# Antibody Fv design against a VOC family protein from Pseudomonadota

Target sequence: MRSQDGQAPRWMYYIGVEDIDAAMEKIKAGGGQVLNGPHQIPGGEYSLHARDPQGAAFGLVGPRIAQR

Starting Fv, with heavy chain (HC) and light chain (LC) each numbered sequentially: VH: EVQLVQSGAEVKKPGASVKVSCKASGYDFTRSGIYWVRQAPGQGLEWIGEIFPRTGRTNFNEKFKSRATLTVDTSTSTAYLELSSLRSEDTAVYYCARFGYPDYWGQGTLVTVSS VL: DIQMTQSPSSLSASVGDRVTITCKASQNINNGLAWFQQKPGKAPKGLIYSADYLYSGVPSRFSGSGSGTDFTLTISSLQPEDFATYYCQQQSIYQYTFGQGTKVEIK

Structure prediction before any mutation:
């Protein structure tokens, strides 16, 4: 799979969530870093890339419940 | 209050090494990453690399990867940047920063490399 | 390796002016773009992440916009404390490249 930045494919762990904005706030509160997103992907859900407090990169995918 | 306090200014000869310290207080040192940025006189910001204190995991700008070492001492809540094989182009203010919302930065450490 | 190009390199403005600074990425970074403020002799501080989210404590006169390759920082009504140099930084790709900076000066 080609990465959205046009680089070679990156292997990334993705977690499905029920509310992308709530999940982002939990990442921030837990000491994580939001690197990219939330941004809308094909199909209408949202993707975000983050790092946990130990530096492990991961992705989240899910809908936006509350209007921004 | 979160604080990052860096070691004092250094003057080095080309070819030497420098080790800058960054002592953190006011938060759990193991719960957030530390990254390093430098700024040459009159120039912009340049990302050097990052370290995650709990695991010691590091990531580097490729430009610095062969010469930079990032370490932490969790018992003193201190992060270190060591840069070897110094050149005059390495003259800069070196900053440590804790990622977060908001971010926190050290006061900067001037490293001067001159013959 | 992603290059970040800011414009203008410098600008002069008066208190109360609307100021717009742009940042262009050499390739698509979606909205993985942050803005930092740096005053002379001081460390930078974060203003905006993910293109348009404010860091905690940042005044609402600061706003960001854009996605893909073209991004904008806007200060809606410039205040005396806003005279500084502003940097964009891409955070989408691991090496986290900064733009060259935009200096905002008193007219």
């Amino acid at each position: 799979m080609r990465s959205q930045d046009g680089q070679a494919p990156r292997w990334m762990y993705y977690i499905g969530v029920e509310d992308i904005d709530a999940a982002m706030e939990k990442i921030k509160a837990g000491g994580g870093q939001v690197l990219n997103g939330p941004h809308q992907i094909p199909g209408g859900e949202y993707s975000l890339h983050a790092r946990d407090p130990q530096g492990a990169a991961f992705g989240l995918v899910g809908p936006r419940i509350a209007q921004r | 209050e979160v604080q990052l306090v860096q070691s004092g200014a250094e003057v080095k000869k080309p070819g030497a090494s420098v080790k800058v310290s960054c002592k953190a207080s006011g938060y759990d040192f193991t719960r957030s990453g530390i990254y390093w940025v430098r700024q040459a006189p009159g120039q912009g910001l340049e990302w050097i690399g990052e370290i995650f204190p709990r695991t010691g995991r590091t990531n580097f700008n490729e430009k610095f990867k062969s010469r930079a070492t990032l370490t932490v001492d969790t018992s003193t809540s201190t992060a270190y940047l060591e840069l070897s094989s110094l050149r005059s182009e390495d003259t800069a203010v070196y900053y440590c920063a804790r990622f977060g919302y908001p971010d926190y930065w050290g006061q900067g450490t001037l490293v001067t490399v001159s013959s | 390796d992603i290059q970040m190009t800011q414009s203008p390199s410098s600008l002069s403005a008066s208190v109360g002016d609307r100021v717009t600074i742009t940042c262009k990425a050499s390739q698509n970074i979606n909205n993985g773009l942050a803005w930092f403020q740096q005053k002379p002799g001081k460390a930078p501080k974060g203003l905006i992440y993910s293109a348009d989210y404010l860091y905690s404590g940042v005044p609402s006169r600061f706003s960001g916009s854009g996605s893909g390759t073209d991004f904008t920082l806007t200060i809606s009504s410039l205040q005396p404390e806003d005279f500084a140099t502003y940097y964009c930084q891409q955070q989408s790709i691991y090496q986290y490249t900064f733009g060259q900076g935009t200096k905002v000066e008193i007219k």

All structures here are computed, as is every verdict on whether a mutation strengthens, weakens or preserves binding; nothing was measured.

Round 1. Upon LC Y49R and LC I93A, the complex with the target is predicted to form far less readily than with the starting design, which remains the reference. LC Y49, a framework residue, hydrogen-bonds to target K28 and lies against K28 and V34, whereas LC I93 in CDR-L3 only grazes target D5 and Q7. The variant cannot be placed reliably on the target, so its new contacts are unknown. Arginine would replace a flat aromatic surface with a positive charge beside a lysine, a plausible source of trouble, but the effects of the two mutations cannot be separated.

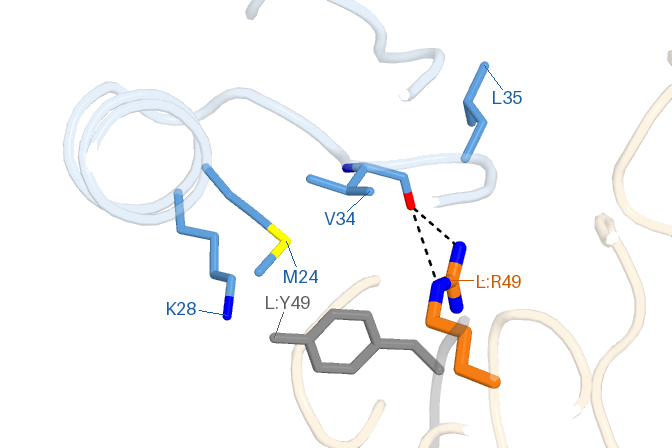
LC Y49R near target M24, K28, V34 and L35, with the old side chain in gray, the new one in orange and target residues in blue. The close-ups each come from a single predicted structure, whose polar contacts are dashed; the text follows the consensus of the predictions, so the two can differ.

Round 2. LC S50P appears to impair predicted binding severely, and the reference stands. LC S50 in CDR-L2 hydrogen-bonds to the backbone of target G37, and with proline there the model finds no convincing binding mode. Proline has neither a hydroxyl nor a backbone NH to donate, and it restricts the shape of the loop. Either could matter where the binder lies so close to the target's main chain.

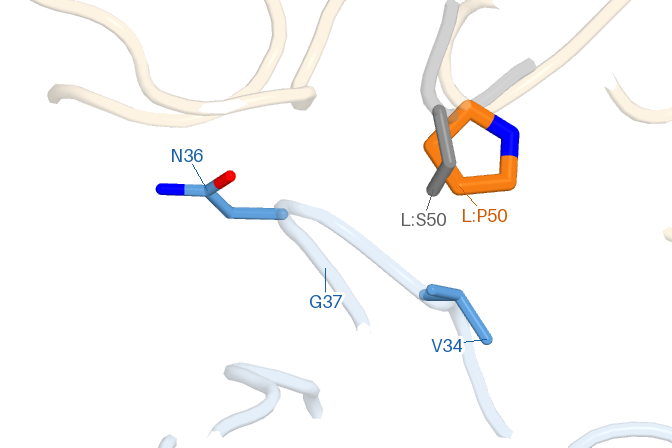
LC S50P, laid onto the reference pose, with target V34, N36 and G37.

Round 3. With HC E50I, the overall complex seems much more loosely bound in the prediction, so the mutation is dropped. HC E50 in CDR-H2 forms a salt bridge with target R51. The isoleucine variant has no dependable placement. A branched hydrocarbon cannot balance the arginine's charge, which suggests that this ion pair helps anchor the Fv.

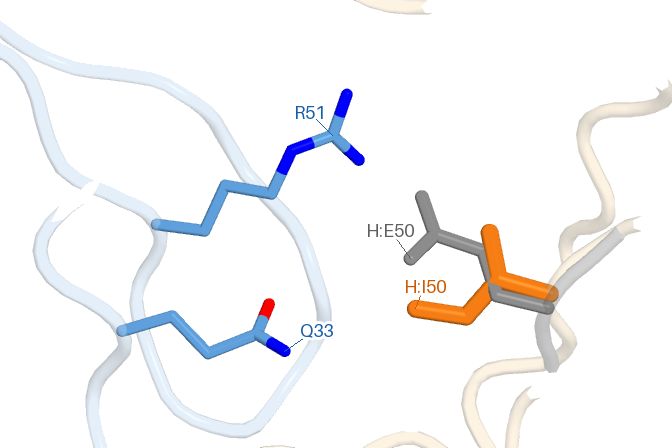
HC E50I, laid onto the reference pose, with target Q33 and R51.

Round 4. Upon HC Y101E and LC S50D, the modelled complex forms much less readily, and neither mutation is kept. In the reference, HC Y101 in CDR-H3 rests against target K28 and hydrogen-bonds to the V34 backbone, while LC S50 bonds to the G37 backbone. The variant's position on the target is unresolved. Glutamate might seem a good partner for K28, but it lacks the ring's packing surface, and neither carboxylate can donate a hydrogen bond to a backbone carbonyl. Either mutation, or both, could be responsible.

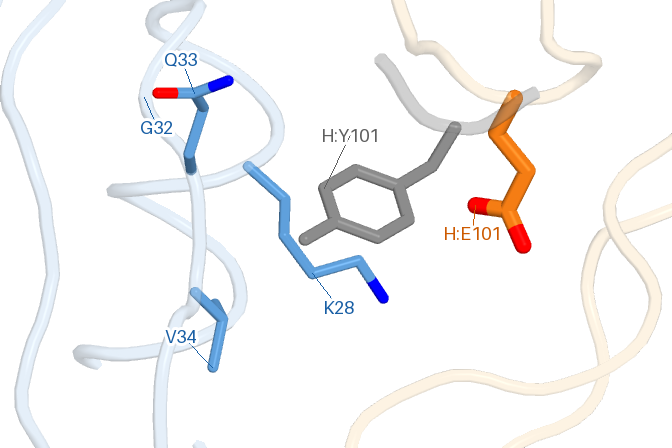
HC Y101E, laid onto the reference pose, with target K28, G32, Q33 and V34.

Round 5. HC R57G with LC S50K appears to weaken predicted binding greatly, leaving the reference unchanged. HC R57 in CDR-H2 only brushes target Q54, G55 and A56, while LC S50 again gives up its hydroxyl. No trustworthy pose emerges. Proline, aspartate and lysine at LC 50 have now all appeared in much poorer designs, consistent with a need for a small, neutral hydrogen-bond donor. Only proline was tested alone, however, and here glycine could also loosen CDR-H2.

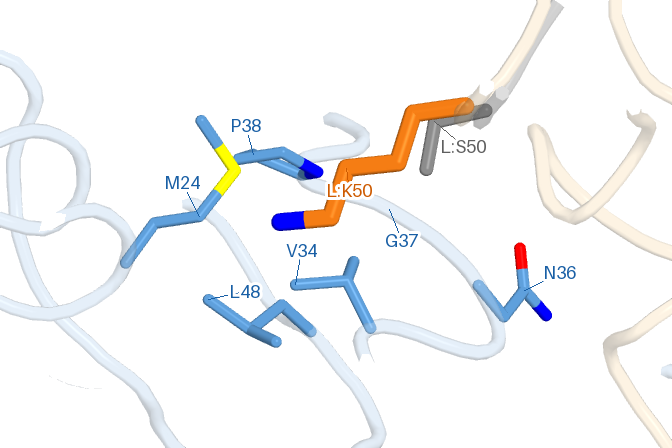
LC S50K, laid onto the reference pose, with target M24, V34, N36, G37, P38 and L48.

Round 6. With HC F52Q and LC I29T, the predicted complex seems more loosely bound, and the pair is discarded. HC F52 in CDR-H2 lies against target Q54 and G55, and LC I29 in CDR-L1 has only a glancing contact with target N36. The variant's contacts cannot be read with confidence. Flexible, polar glutamine may cover the exposed backbone at G55 less well than a ring does. Threonine may also give CDR-L1 less internal support, so the cause stays open.

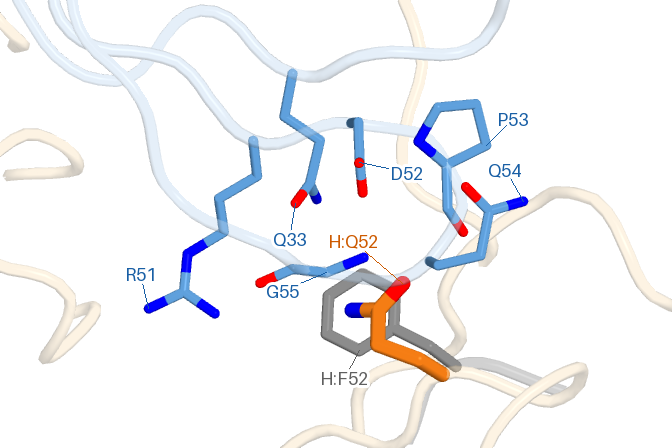
HC F52Q, laid onto the reference pose, with target Q33, R51, D52, P53, Q54 and G55.

Round 7. Upon HC Y101F, the complex is computed to form far less readily, and tyrosine stays. The model no longer settles on a pose, although phenylalanine retains the ring that lay against target K28. Only the hydroxyl is removed, so the hydrogen bond to the target V34 backbone is probably essential. This also fits round 4, where glutamate could not have supplied the same donor.

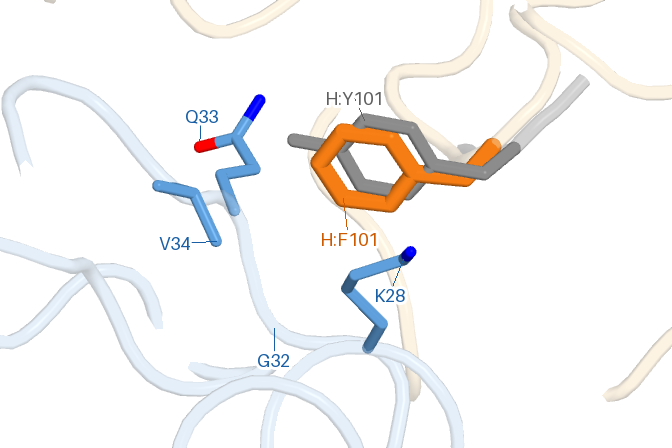
HC Y101F, laid onto the reference pose, with target K28, G32, Q33 and V34.

Round 8. LC I93R appears to have essentially no effect on predicted binding and is not adopted. Where isoleucine skimmed target D5 and Q7, arginine packs against D5, though without a salt bridge. Elsewhere, the backbone hydrogen bond from LC G32 to target N36 disappears, so a gain and a loss may cancel. The tolerance of LC 93 in this design hints that LC Y49R was the larger problem in round 1, although alanine was not tested alone.

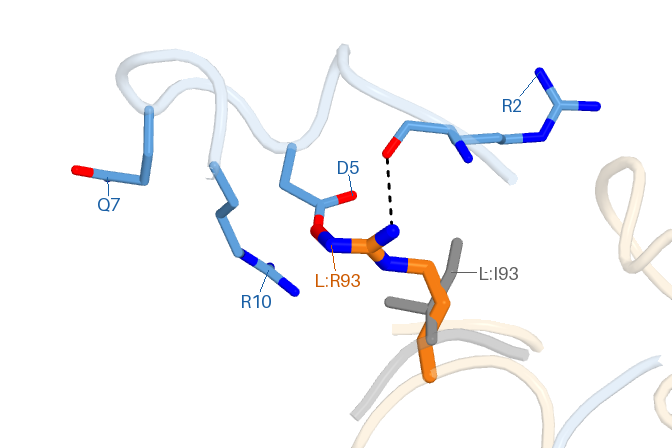
LC I93R with target R2, D5, Q7 and R10.

Round 9. With LC G32Y and LC S92N, the modelled complex seems more tightly bound, and this design becomes the reference. LC G32 in CDR-L1 offered only a backbone hydrogen bond to target N36. Tyrosine instead packs against target L35, N36 and H49 and hydrogen-bonds to H49. In CDR-L3, LC S92 bonded to N36, whereas asparagine makes no lasting contact. The Fv also shifts on the target: LC S50 gains a bond to the L35 backbone and packs against N36, and LC Y53 meets G37. Meanwhile LC N30 leaves target H39, and LC N31 loses its bonds to N36 and G37. A ring filling the space that glycine left empty is an attractive explanation, but neither mutation was tested alone.

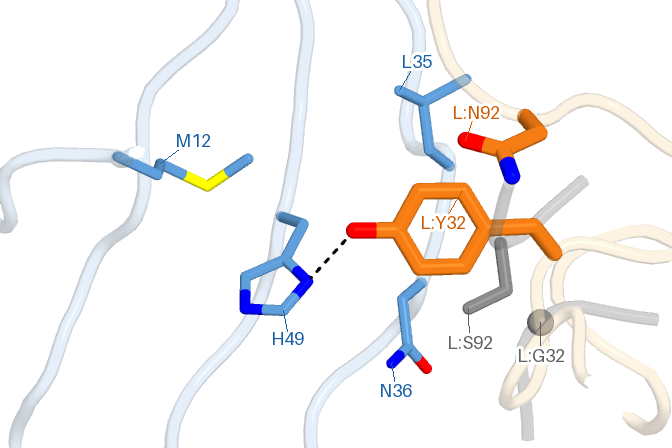
LC G32Y and LC S92N with target M12, L35, N36 and H49.

Round 10. Upon LC Q91R, the complex is expected to form much less readily than with the new reference, which is retained. LC Q91 in CDR-L3 makes only slight contact with target Q33 and L35, and the arginine variant yields no reliable pose. Such slight contacts do not explain so large a loss. A longer, charged side chain may be hard to accommodate at this spot.

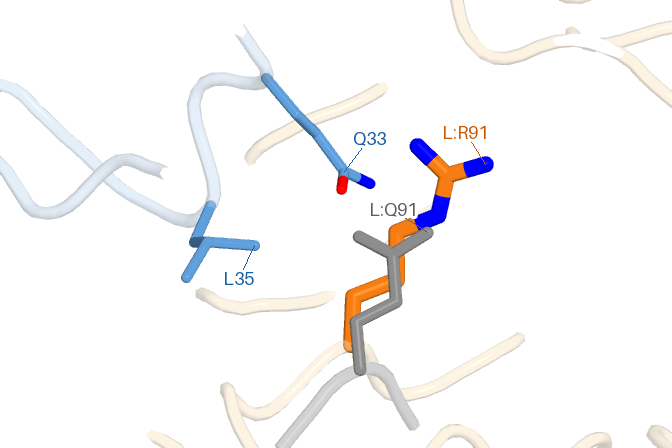
LC Q91R with target Q33 and L35.

Round 11. HC G100S appears to impair computed binding and is not carried forward. Neither glycine nor serine at this CDR-H3 position keeps a steady contact with the target, but LC S50 loses its hydrogen bond to the target L35 backbone. The effect is presumably indirect. Glycine allows backbone angles that serine disfavors, and these may help position the neighboring HC F99 and Y101.

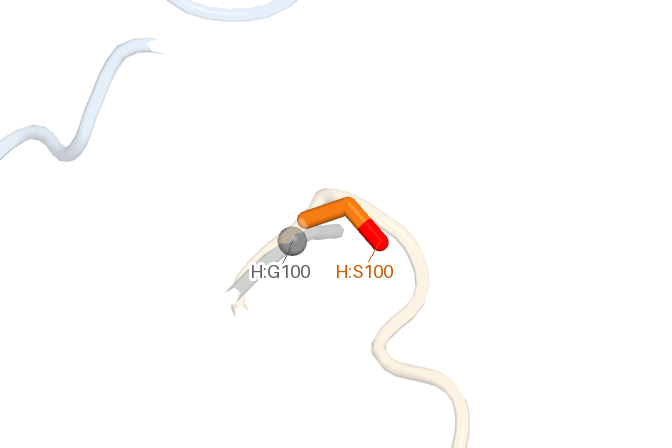
HC G100S, with no target residue close enough to be drawn.

Round 12. With LC N30S, the overall complex seems more tightly bound in the model, and the variant becomes the reference. LC N30 in CDR-L1 has had no stable target contact since the shift in round 9, whereas serine hydrogen-bonds to target N36. LC S50 also trades its bond to the L35 backbone for one between its own backbone and target H39. The shorter side chain probably places a polar group at a better distance from N36. Since the L35 bond is lost here too, its loss alone is unlikely to explain round 11.

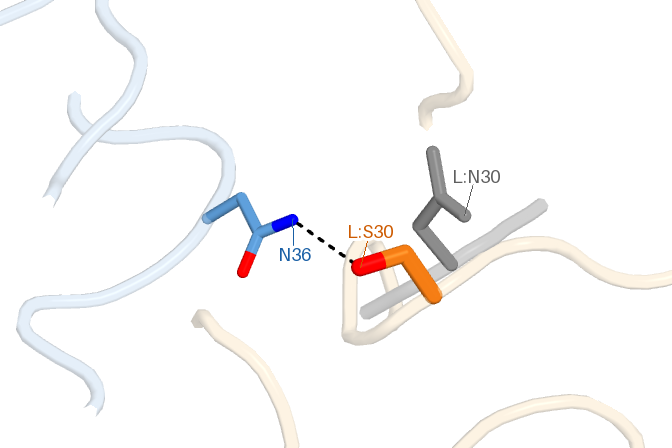
LC N30S with target N36.

Round 13. Upon HC P102D, the complex is predicted to form far less readily, so proline is retained. HC P102 has no persistent contact with the target, yet the aspartate variant cannot be docked with confidence. Direct contacts do not account for this. Proline may hold CDR-H3 in the shape that presents HC Y101, while aspartate would relax that constraint and add a charge.

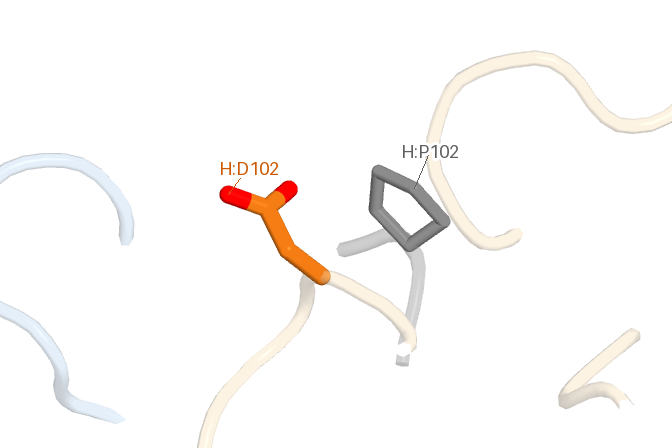
HC P102D, with no target residue close enough to be drawn.

Round 14. HC F99L with LC N31G appears to reduce predicted binding sharply, and the reference holds. HC F99 in CDR-H3 packs against target Q33, and LC N31 in CDR-L1 now both touches and hydrogen-bonds to target H39. The variant has no well-defined pose. Leucine is hydrophobic but lacks a broad, flat face, and glycine removes the amide side chain altogether. This round alone cannot tell which matters more.

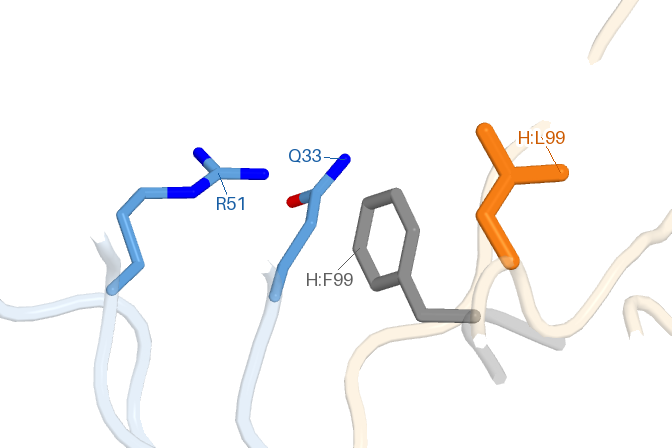
HC F99L, laid onto the reference pose, with target Q33 and R51.

Round 15. With HC T55S and LC N31G, the predicted complex seems more tightly bound, and both mutations are kept. HC T55 in CDR-H2 packed against target Q54. Serine preserves that contact and adds a hydrogen bond to the Q54 backbone, while HC R57 loses its own bond to that backbone. LC G31 gives up the bond to target H39 and only grazes L35, N36 and H39. Removing threonine's methyl group may let the hydroxyl turn toward the target, and glycine may ease CDR-L1, but the gain belongs to the pair. Because LC N31G is tolerated here, HC F99L is the likelier cause of the loss in round 14.

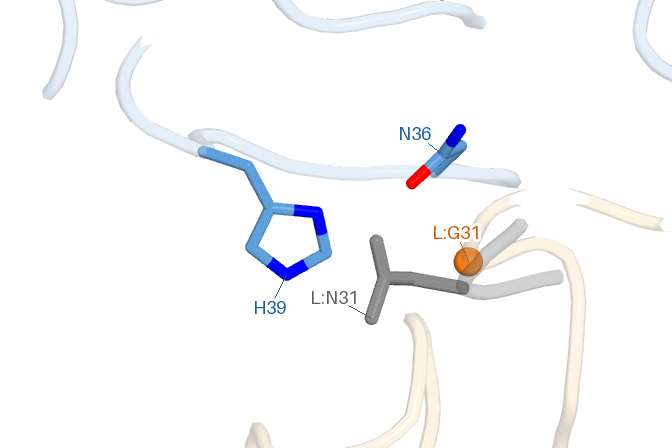
LC N31G with target N36 and H39.

The best design overall is that of round 15, carrying HC T55S and LC N30S, N31G, G32Y and S92N. It is predicted to bind far better than the starting design, with moderate confidence in the modelled interface.

Final sequence: VH: EVQLVQSGAEVKKPGASVKVSCKASGYDFTRSGIYWVRQAPGQGLEWIGEIFPRSGRTNFNEKFKSRATLTVDTSTSTAYLELSSLRSEDTAVYYCARFGYPDYWGQGTLVTVSS VL: DIQMTQSPSSLSASVGDRVTITCKASQNISGYLAWFQQKPGKAPKGLIYSADYLYSGVPSRFSGSGSGTDFTLTISSLQPEDFATYYCQQQNIYQYTFGQGTKVEIK

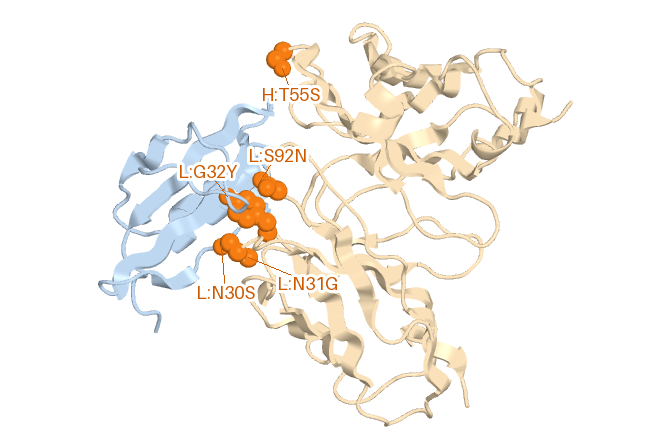
The whole final complex, with the target in pale blue, the binder in pale orange and side chains that differ from the start as orange spheres.

The predictions favor a binder that pairs aromatic packing with hydrogen bonds along the target's stretch from Q33 to H39. The best-supported needs are a tyrosine, hydroxyl included, at HC 101 for target K28 and the V34 backbone, and an acidic residue at HC 50 for target R51, which LC Y96 also bonds to. Small hydroxyl side chains suit LC 30 and LC 50, facing target N36 and G37. Evidence from paired mutations also favors tyrosine at LC 32 against target L35, N36 and H49, tyrosine at LC 49 beside K28 and V34, phenylalanine at HC 99 and HC 52 against Q33 and Q54–G55 respectively, and serine at HC 55.

In the final model, LC D52 bonds to target H39, and LC Y53 covers M24, G37 and P38 and bonds to R64, though neither position was varied. LC I93, marginal at the start, packs against target P9, M12, L35, R51 and A57, so its earlier tolerance may no longer hold. The predictions argue against proline at LC 50, arginine at LC 91 and, less certainly, charged side chains at LC 49 and LC 50. They also favor leaving HC G100 and P102 alone, since these seem to shape CDR-H3 without steadily touching the target.